Biochemist: The target is the tyrosine recombinase XerC from Bacteroidales: MVNDFLDYLRYERRRSPKTVVSYECSIREFENFFRHLDSGLDWPTVDEDIVRDWMEHLVDGGMEASSVGTRFAALRSLFRFALARHYVERDPTYRLEPPKVRKRLPVFLKESEMNRLLDDLPWGDSFEEVRDKAIITMFYETGIRVSELTGLNDVDIDSNNHQLKVTGKGNKQRVVPYGDELAQTLRHYMAVRDREVPRHAEAVFVTPRGDRVTTEEVRRRVKAKLSLVSTQKKLSPHVLRHTFATAMLNHGASIESVRRLLGHASASTTEVYTHTTFEQLRRVYKNAHPRA

The starting design is a 90-residue minibinder: MPDKVKVSIDQKGDTALAIIRDMDGNELAEDFQEGKFALILAVIFVLDFLEENDIEDVELSVKFKSGRIMRGKLKKKEVWPFVQKGMELE

Folding the sequences together gives this model.
Amino acid sequence: MVNDFLDYLRYERRRSPKTVVSYECSIREFENFFRHLDSGLDWPTVDEDIVRDWMEHLVDGGMEASSVGTRFAALRSLFRFALARHYVERDPTYRLEPPKVRKRLPVFLKESEMNRLLDDLPWGDSFEEVRDKAIITMFYETGIRVSELTGLNDVDIDSNNHQLKVTGKGNKQRVVPYGDELAQTLRHYMAVRDREVPRHAEAVFVTPRGDRVTTEEVRRRVKAKLSLVSTQKKLSPHVLRHTFATAMLNHGASIESVRRLLGHASASTTEVYTHTTFEQLRRVYKNAHPRA
Amino acid sequence: MPDKVKVSIDQKGDTALAIIRDMDGNELAEDFQEGKFALILAVIFVLDFLEENDIEDVELSVKFKSGRIMRGKLKKKEVWPFVQKGMELE
Repeated sequence: MVNDFLDYLRYERRRSPKTVVSYECSIREFENFFRHLDSGLDWPTVDEDIVRDWMEHLVDGGMEASSVGTRFAALRSLFRFALARHYVERDPTYRLEPPKVRKRLPVFLKESEMNRLLDDLPWGDSFEEVRDKAIITMFYETGIRVSELTGLNDVDIDSNNHQLKVTGKGNKQRVVPYGDELAQTLRHYMAVRDREVPRHAEAVFVTPRGDRVTTEEVRRRVKAKLSLVSTQKKLSPHVLRHTFATAMLNHGASIESVRRLLGHASASTTEVYTHTTFEQLRRVYKNAHPRA
Repeated sequence: MPDKVKVSIDQKGDTALAIIRDMDGNELAEDFQEGKFALILAVIFVLDFLEENDIEDVELSVKFKSGRIMRGKLKKKEVWPFVQKGMELE
């Protein structure tokens, strides 16, 4: 395969000897890489992930993007030849681009940014401002998903015990604790809601017309508020859920406790937690969450 | 939205980059995390994406700090145990 391709470059494409040597070097470097990765791999079994891993390996070794691009072009030329001559059934380079060496910023808010948002900014008294503050406080204190928040009904809130019954995909339910700040914020929101909104739904969070808020509206409102304290471009409730998880982990919560709070633990559709199991999770929450 | 995706999670120092692609290789989402819990936070992102989009099947590749790569064709519920096993081998 490789020797046939090099002859193709020499005699059919009439490429310079320097170009042919360069292509051969790139191809042999890649072959050495994938054979050391897994001795059972061969040219027909090389996939996109292996090619991507190779390019990343080159970048990790300090190679400049232009040099990675040159090597990738040689490999793409080889696989196009191999596909045309039926050496392989697929071209694993077809949809790839060279790895982009780009500066990335972590997507989360610092505890100080959350404190500024919730404590220092002048929140208005309108129904929508009171609701938005309650929504953001709930995301930060409980880490629940957007769809779980929009799906909350009043019967799901146990105000006496500071806990929420959250329903996820497949009607799987979990109970999550919350702190005194969310309790106060929810009481205030619900009082304003019940006074000012003609409700049509059992939903906790409603539009000014009384309908259940949509996930799209929640995302839009959260983005607008987070933009007041962060210059990040990709602001969403996902940022608050990550901020919740980060805060819990940094303050000593176990990975298993955080998984349970987030609803990633394996559980039956309706699981009755023992009193002891839930009280352990509540204690972890109270000891770790900044707003607990 | 596809019913199956390819996911790569790449640890480098105290960072983790998660990229979610469809089976044709088009990038659907990415997440970059920093700090000592970067890998765990990247897995949380992946699981949230799978759940929100009703995706049950994933081809997962994790590159650990050592450079060791683990690959598997997994159901959503198998992702945490798979990554946890890989972390224990580090």

What site does it cover?

Structural biologist: Every structure and effect here is a prediction, with no binding measurements behind it. The binder's third strand lies along target loop residues R104 to V107. Its first helix meets a helical surface including target H242, A245, L249 and I255, and reaches the basic R145, K169 and R241.

Biochemist: What does E27I+F37H do in the first round?

Structural biologist: Binder loop residue E27 grazes target R102, while F37, in another loop, rests on target L249. The pair is predicted to be neutral, so the start remains the working design. I27 has no lasting contact, and H37 still meets L249, suggesting that another ring can serve there.

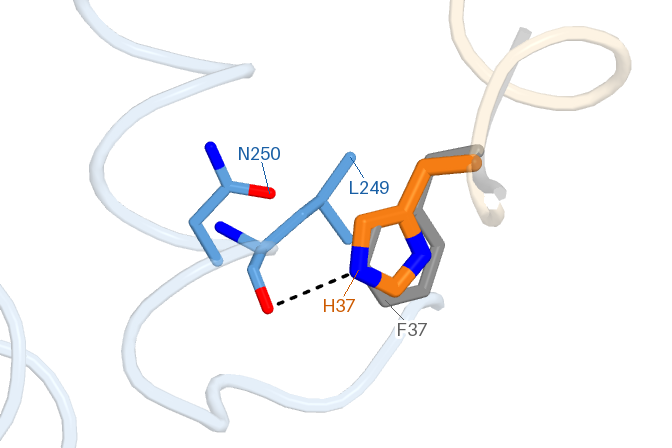
F37H is shown near target L249 and N250, with the old side chain gray, the new one orange and target residues blue. The close-ups each come from a single predicted structure, whose polar contacts are dashed; the text follows the consensus of the predictions, so the two can differ.

Biochemist: And G25I?

Structural biologist: This binder loop glycine only brushes target R95. The variant scores level with the working design and is not kept. The pose differs, but I25 finds no steady partner.

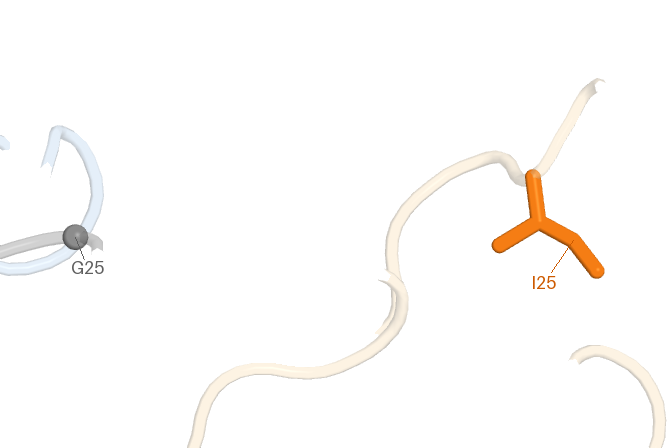
G25I is shown with the old binder laid onto the new pose and no target residue near enough to draw.

Biochemist: What about D10I+L41F?

Structural biologist: D10, on the binder's first strand, lies near the like-charged target E56, and L41, on its first helix, touches target A245. Predicted affinity is lower, so both are dropped. I10 has no stable contact, while F41 spreads across target A245, T246 and L249, and the pose shifts. The ring may be too bulky there.

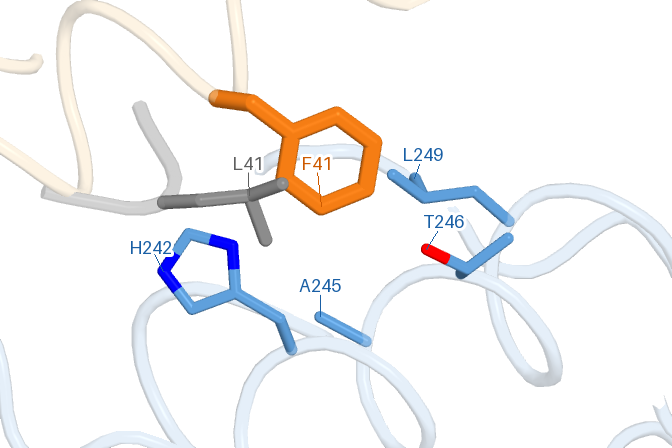
L41F is shown with target H242, A245, T246 and L249.

Biochemist: How does F37Y+E51D fare?

Structural biologist: Binder F37 sits against target L249, and E51, on the first helix, touches target K169 and forms a salt bridge with R145. Predicted affinity is about the same, and the working design stands. Y37 retains L249, and the shorter D51 gives up K169 but keeps the bridge, which may be enough.

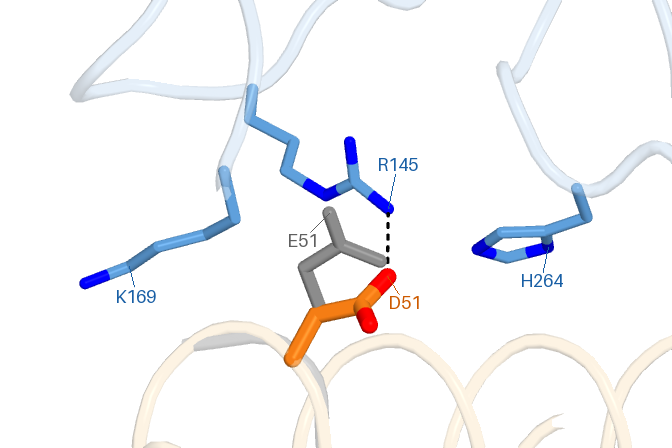
E51D is shown with target R145, K169 and H264.

Biochemist: What happens with L41F+D54E?

Structural biologist: Binder L41 contacts target A245, and loop residue D54 pairs with target K169. This variant scores below the working design and is set aside. F41 trades A245 for T246 and L249, E54 hardly reaches K169, and binder E51 loses that lysine too. Both rounds containing F41 decline, which casts suspicion on the ring, though neither isolates it.

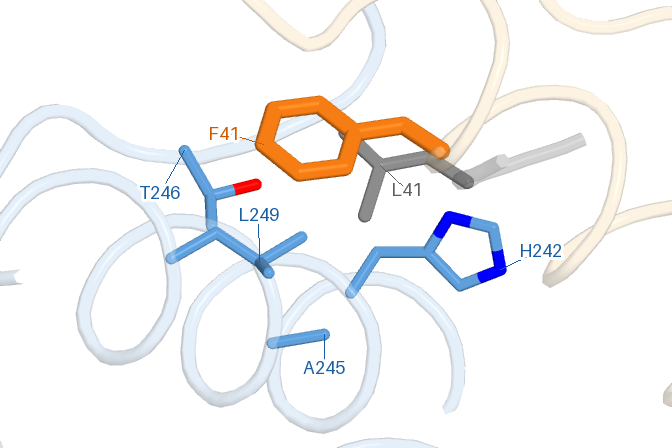
L41F appears beside target H242, A245, T246 and L249.

Biochemist: And D48Q alone?

Structural biologist: D48, on the binder's first helix, forms salt bridges with target R145 and R241 and a hydrogen bond with H264. The substitution is expected to reduce affinity, so D48 stays. Q48 holds only a hydrogen bond to R241. A neutral amide probably cannot replace a carboxylate between these arginines.

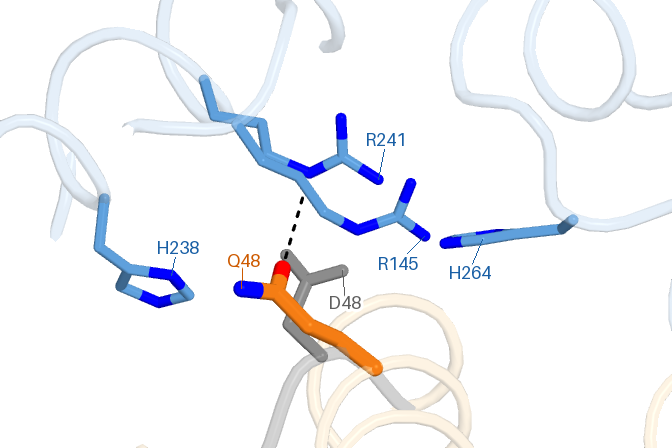
D48Q is shown with target R145, H238, R241 and H264.

Biochemist: What comes of R21E+Q33D?

Structural biologist: R21, on the binder's second strand, sits near the positive target R52, and Q33, on the third, hydrogen-bonds to target H242. The pair is predicted to be beneficial and enters the working design. E21 has no steady contact, and D33 keeps the H242 bond. Binder I40 gains target L249, and L41 gains H242 and T246, while some other contacts lapse. Relief of repulsion or a better fit at H242 could be responsible.

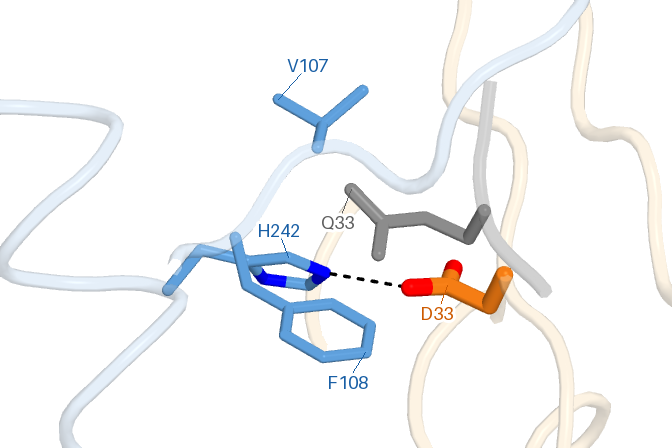
Q33D is shown with target V107, F108 and H242.

Biochemist: What does E34W do on that background?

Structural biologist: E34, on the binder's third strand, leans against target P106. Predicted affinity is lower, so E34 is retained. W34 still meets P106, but the pose shifts, binder D31 loses a hydrogen bond to target H242, and L41 leaves A245 and T246. The large indole may push the binder out of register.

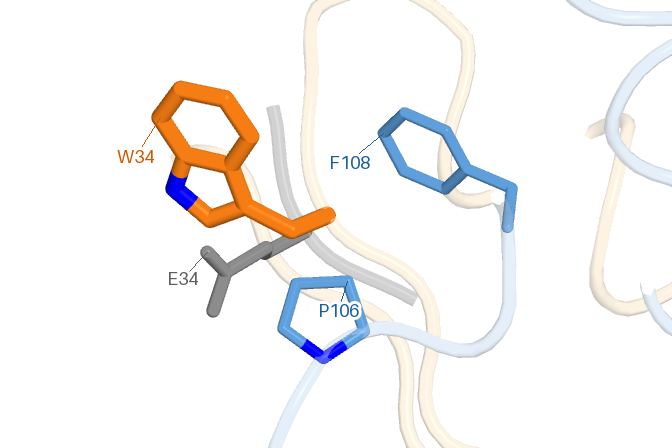
E34W is shown with target P106 and F108.

Biochemist: And I40A+E51D?

Structural biologist: I40, on the binder's first helix, touches target L249 and I255, while E51 now only skims R145, K169 and nearby residues. The result is predicted to be neutral, and neither is kept. A40 still reaches I255 and D51 stays marginal, so the full isoleucine seems dispensable here.

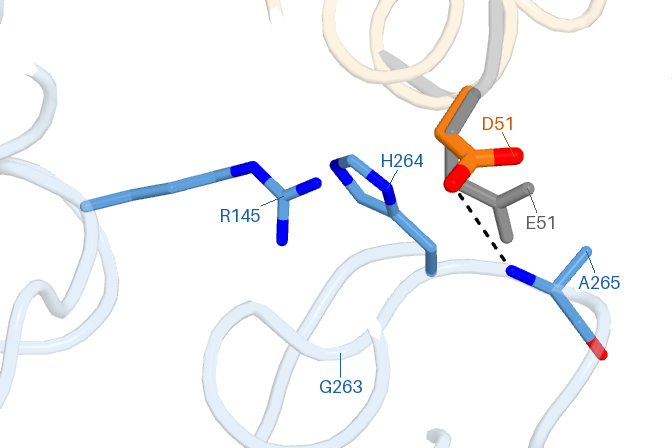
E51D is shown with target R145, G263, H264 and A265, the old binder laid onto the new pose.

Biochemist: What about E27Q?

Structural biologist: In the working design, binder E27 forms a salt bridge with target R102. The variant scores about the same and is not adopted. Q27 has no persistent contact, suggesting that this bridge contributes little.

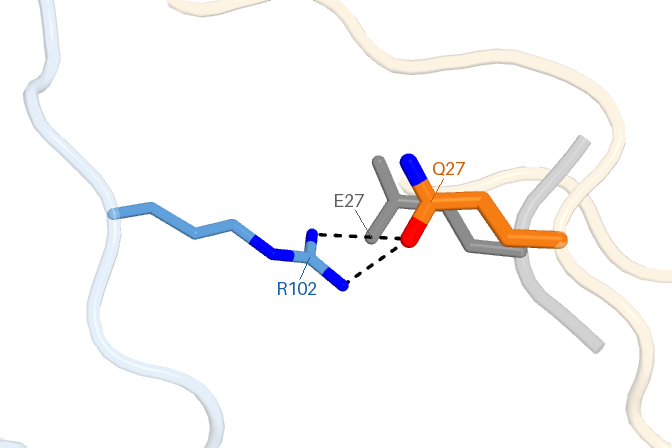
E27Q is shown with target R102.

Biochemist: How does E27G+F37P turn out?

Structural biologist: Binder E27 has that bridge, and F37 lies against target L249 and N250. Predicted affinity is far lower, and both are discarded. G27 has no steady partner, and P37 scarcely reaches the target. The pose shifts, and binder F32 loses its backbone hydrogen bond with target V107. Since losing the bridge is tolerated in E27Q, I suspect proline, which removes the aromatic ring and constrains the backbone, though glycine could also contribute.

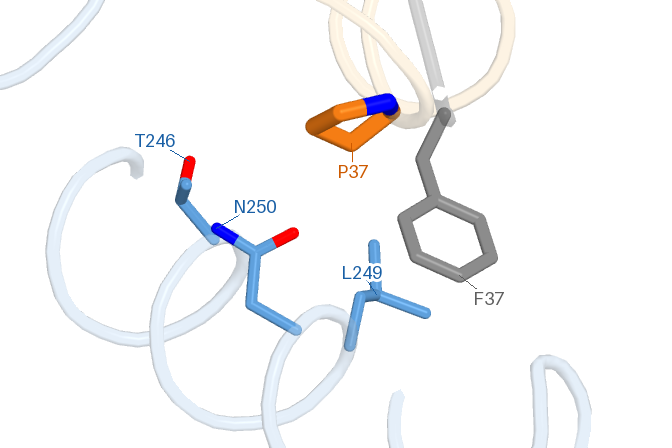
F37P is shown with target T246, L249 and N250.

Biochemist: And F37H+I44F?

Structural biologist: Binder F37 touches target L249 and N250, and I44, on the first helix, touches I255. The pair is expected to enhance affinity and is carried forward. H37 rests on L249 and hydrogen-bonds to its backbone, while F44 nestles among target V258, R259, L262 and H264. Filling that largely nonpolar patch is the likelier cause, since E27I+F37H is neutral, but no round isolates F44.

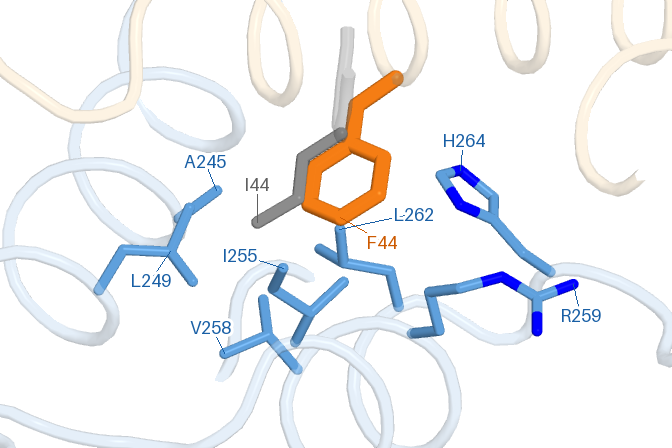
I44F is shown with target residues including I255, V258, R259, L262 and H264.

Biochemist: What does D33N+E52K do?

Structural biologist: Binder D33 lies against target H242 and hydrogen-bonds to it. E52, on the first helix, is at the fringe of target R145, K169 and H238. The variant scores far below the working design, which stays. N33 keeps the hydrogen bond, but K52 lies near target R219, the pose shifts, and the third strand loses contacts with P106 and V107. Repulsion is plausible, although losing the charge at 33 may matter too.

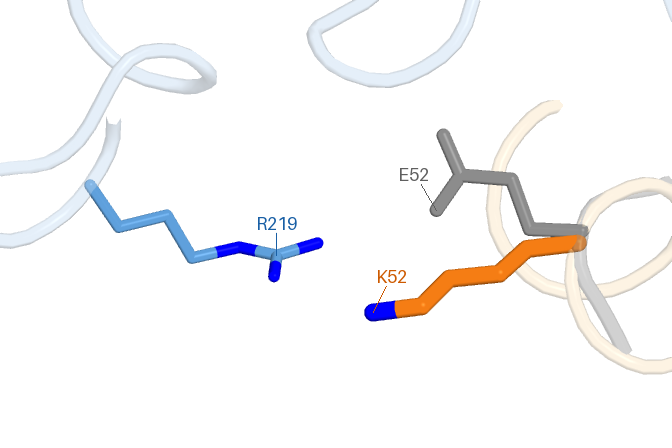
E52K is shown with target R219, the old binder laid onto the new pose.

Biochemist: And D31Q?

Structural biologist: D31, on the binder's third strand, now makes only glancing contact with target V107 and H242. Predicted affinity is higher, and the substitution is kept. Q31 lies against H242 and hydrogen-bonds to it, probably helped by its longer reach. Binder D33 keeps its own bond but sits less snugly, while E30 gains packing against target R104.

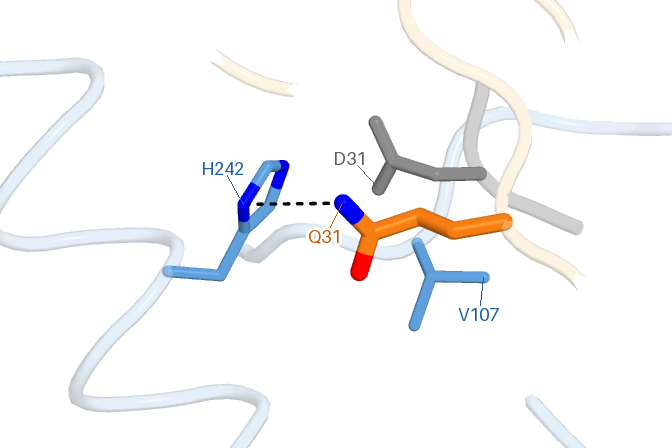
D31Q is shown with target V107 and H242.

Biochemist: Which design comes out best overall?

Structural biologist: The one carrying R21E+D31Q+Q33D+F37H+I44F, which scores far above the start and has a confidently predicted interface: MPDKVKVSIDQKGDTALAIIEDMDGNELAEQFDEGKHALILAVFFVLDFLEENDIEDVELSVKFKSGRIMRGKLKKKEVWPFVQKGMELE

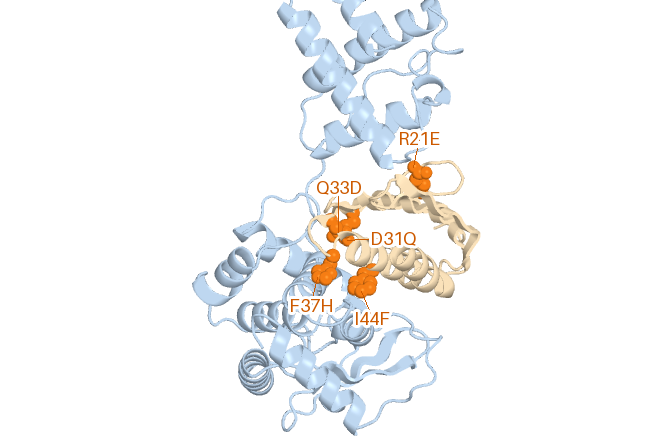
The whole complex shows the target in pale blue and the binder in pale orange, with side chains that differ from the start as orange spheres.

Biochemist: So what does this target want from a binder?

Structural biologist: The predictions favor a hydrophobic helix face, with binder L41 against target A245 and its neighbors, and an aromatic F44 by V258 and L262. A ring such as histidine at binder 37 covers target L249. Binder D48 supplies the negative charge for target R145 and R241, with E51 and D54 nearby. On the third strand, binder F32 and E34 follow the target loop around P106, while polar Q31 and D33 engage H242.

Binder positions 25, 27, 40 and 51 appear more tolerant. The predictions argue against neutralizing D48 or placing tryptophan at 34. From paired substitutions only, they also disfavor phenylalanine at 41, proline at 37, and lysine at 52 together with asparagine at 33.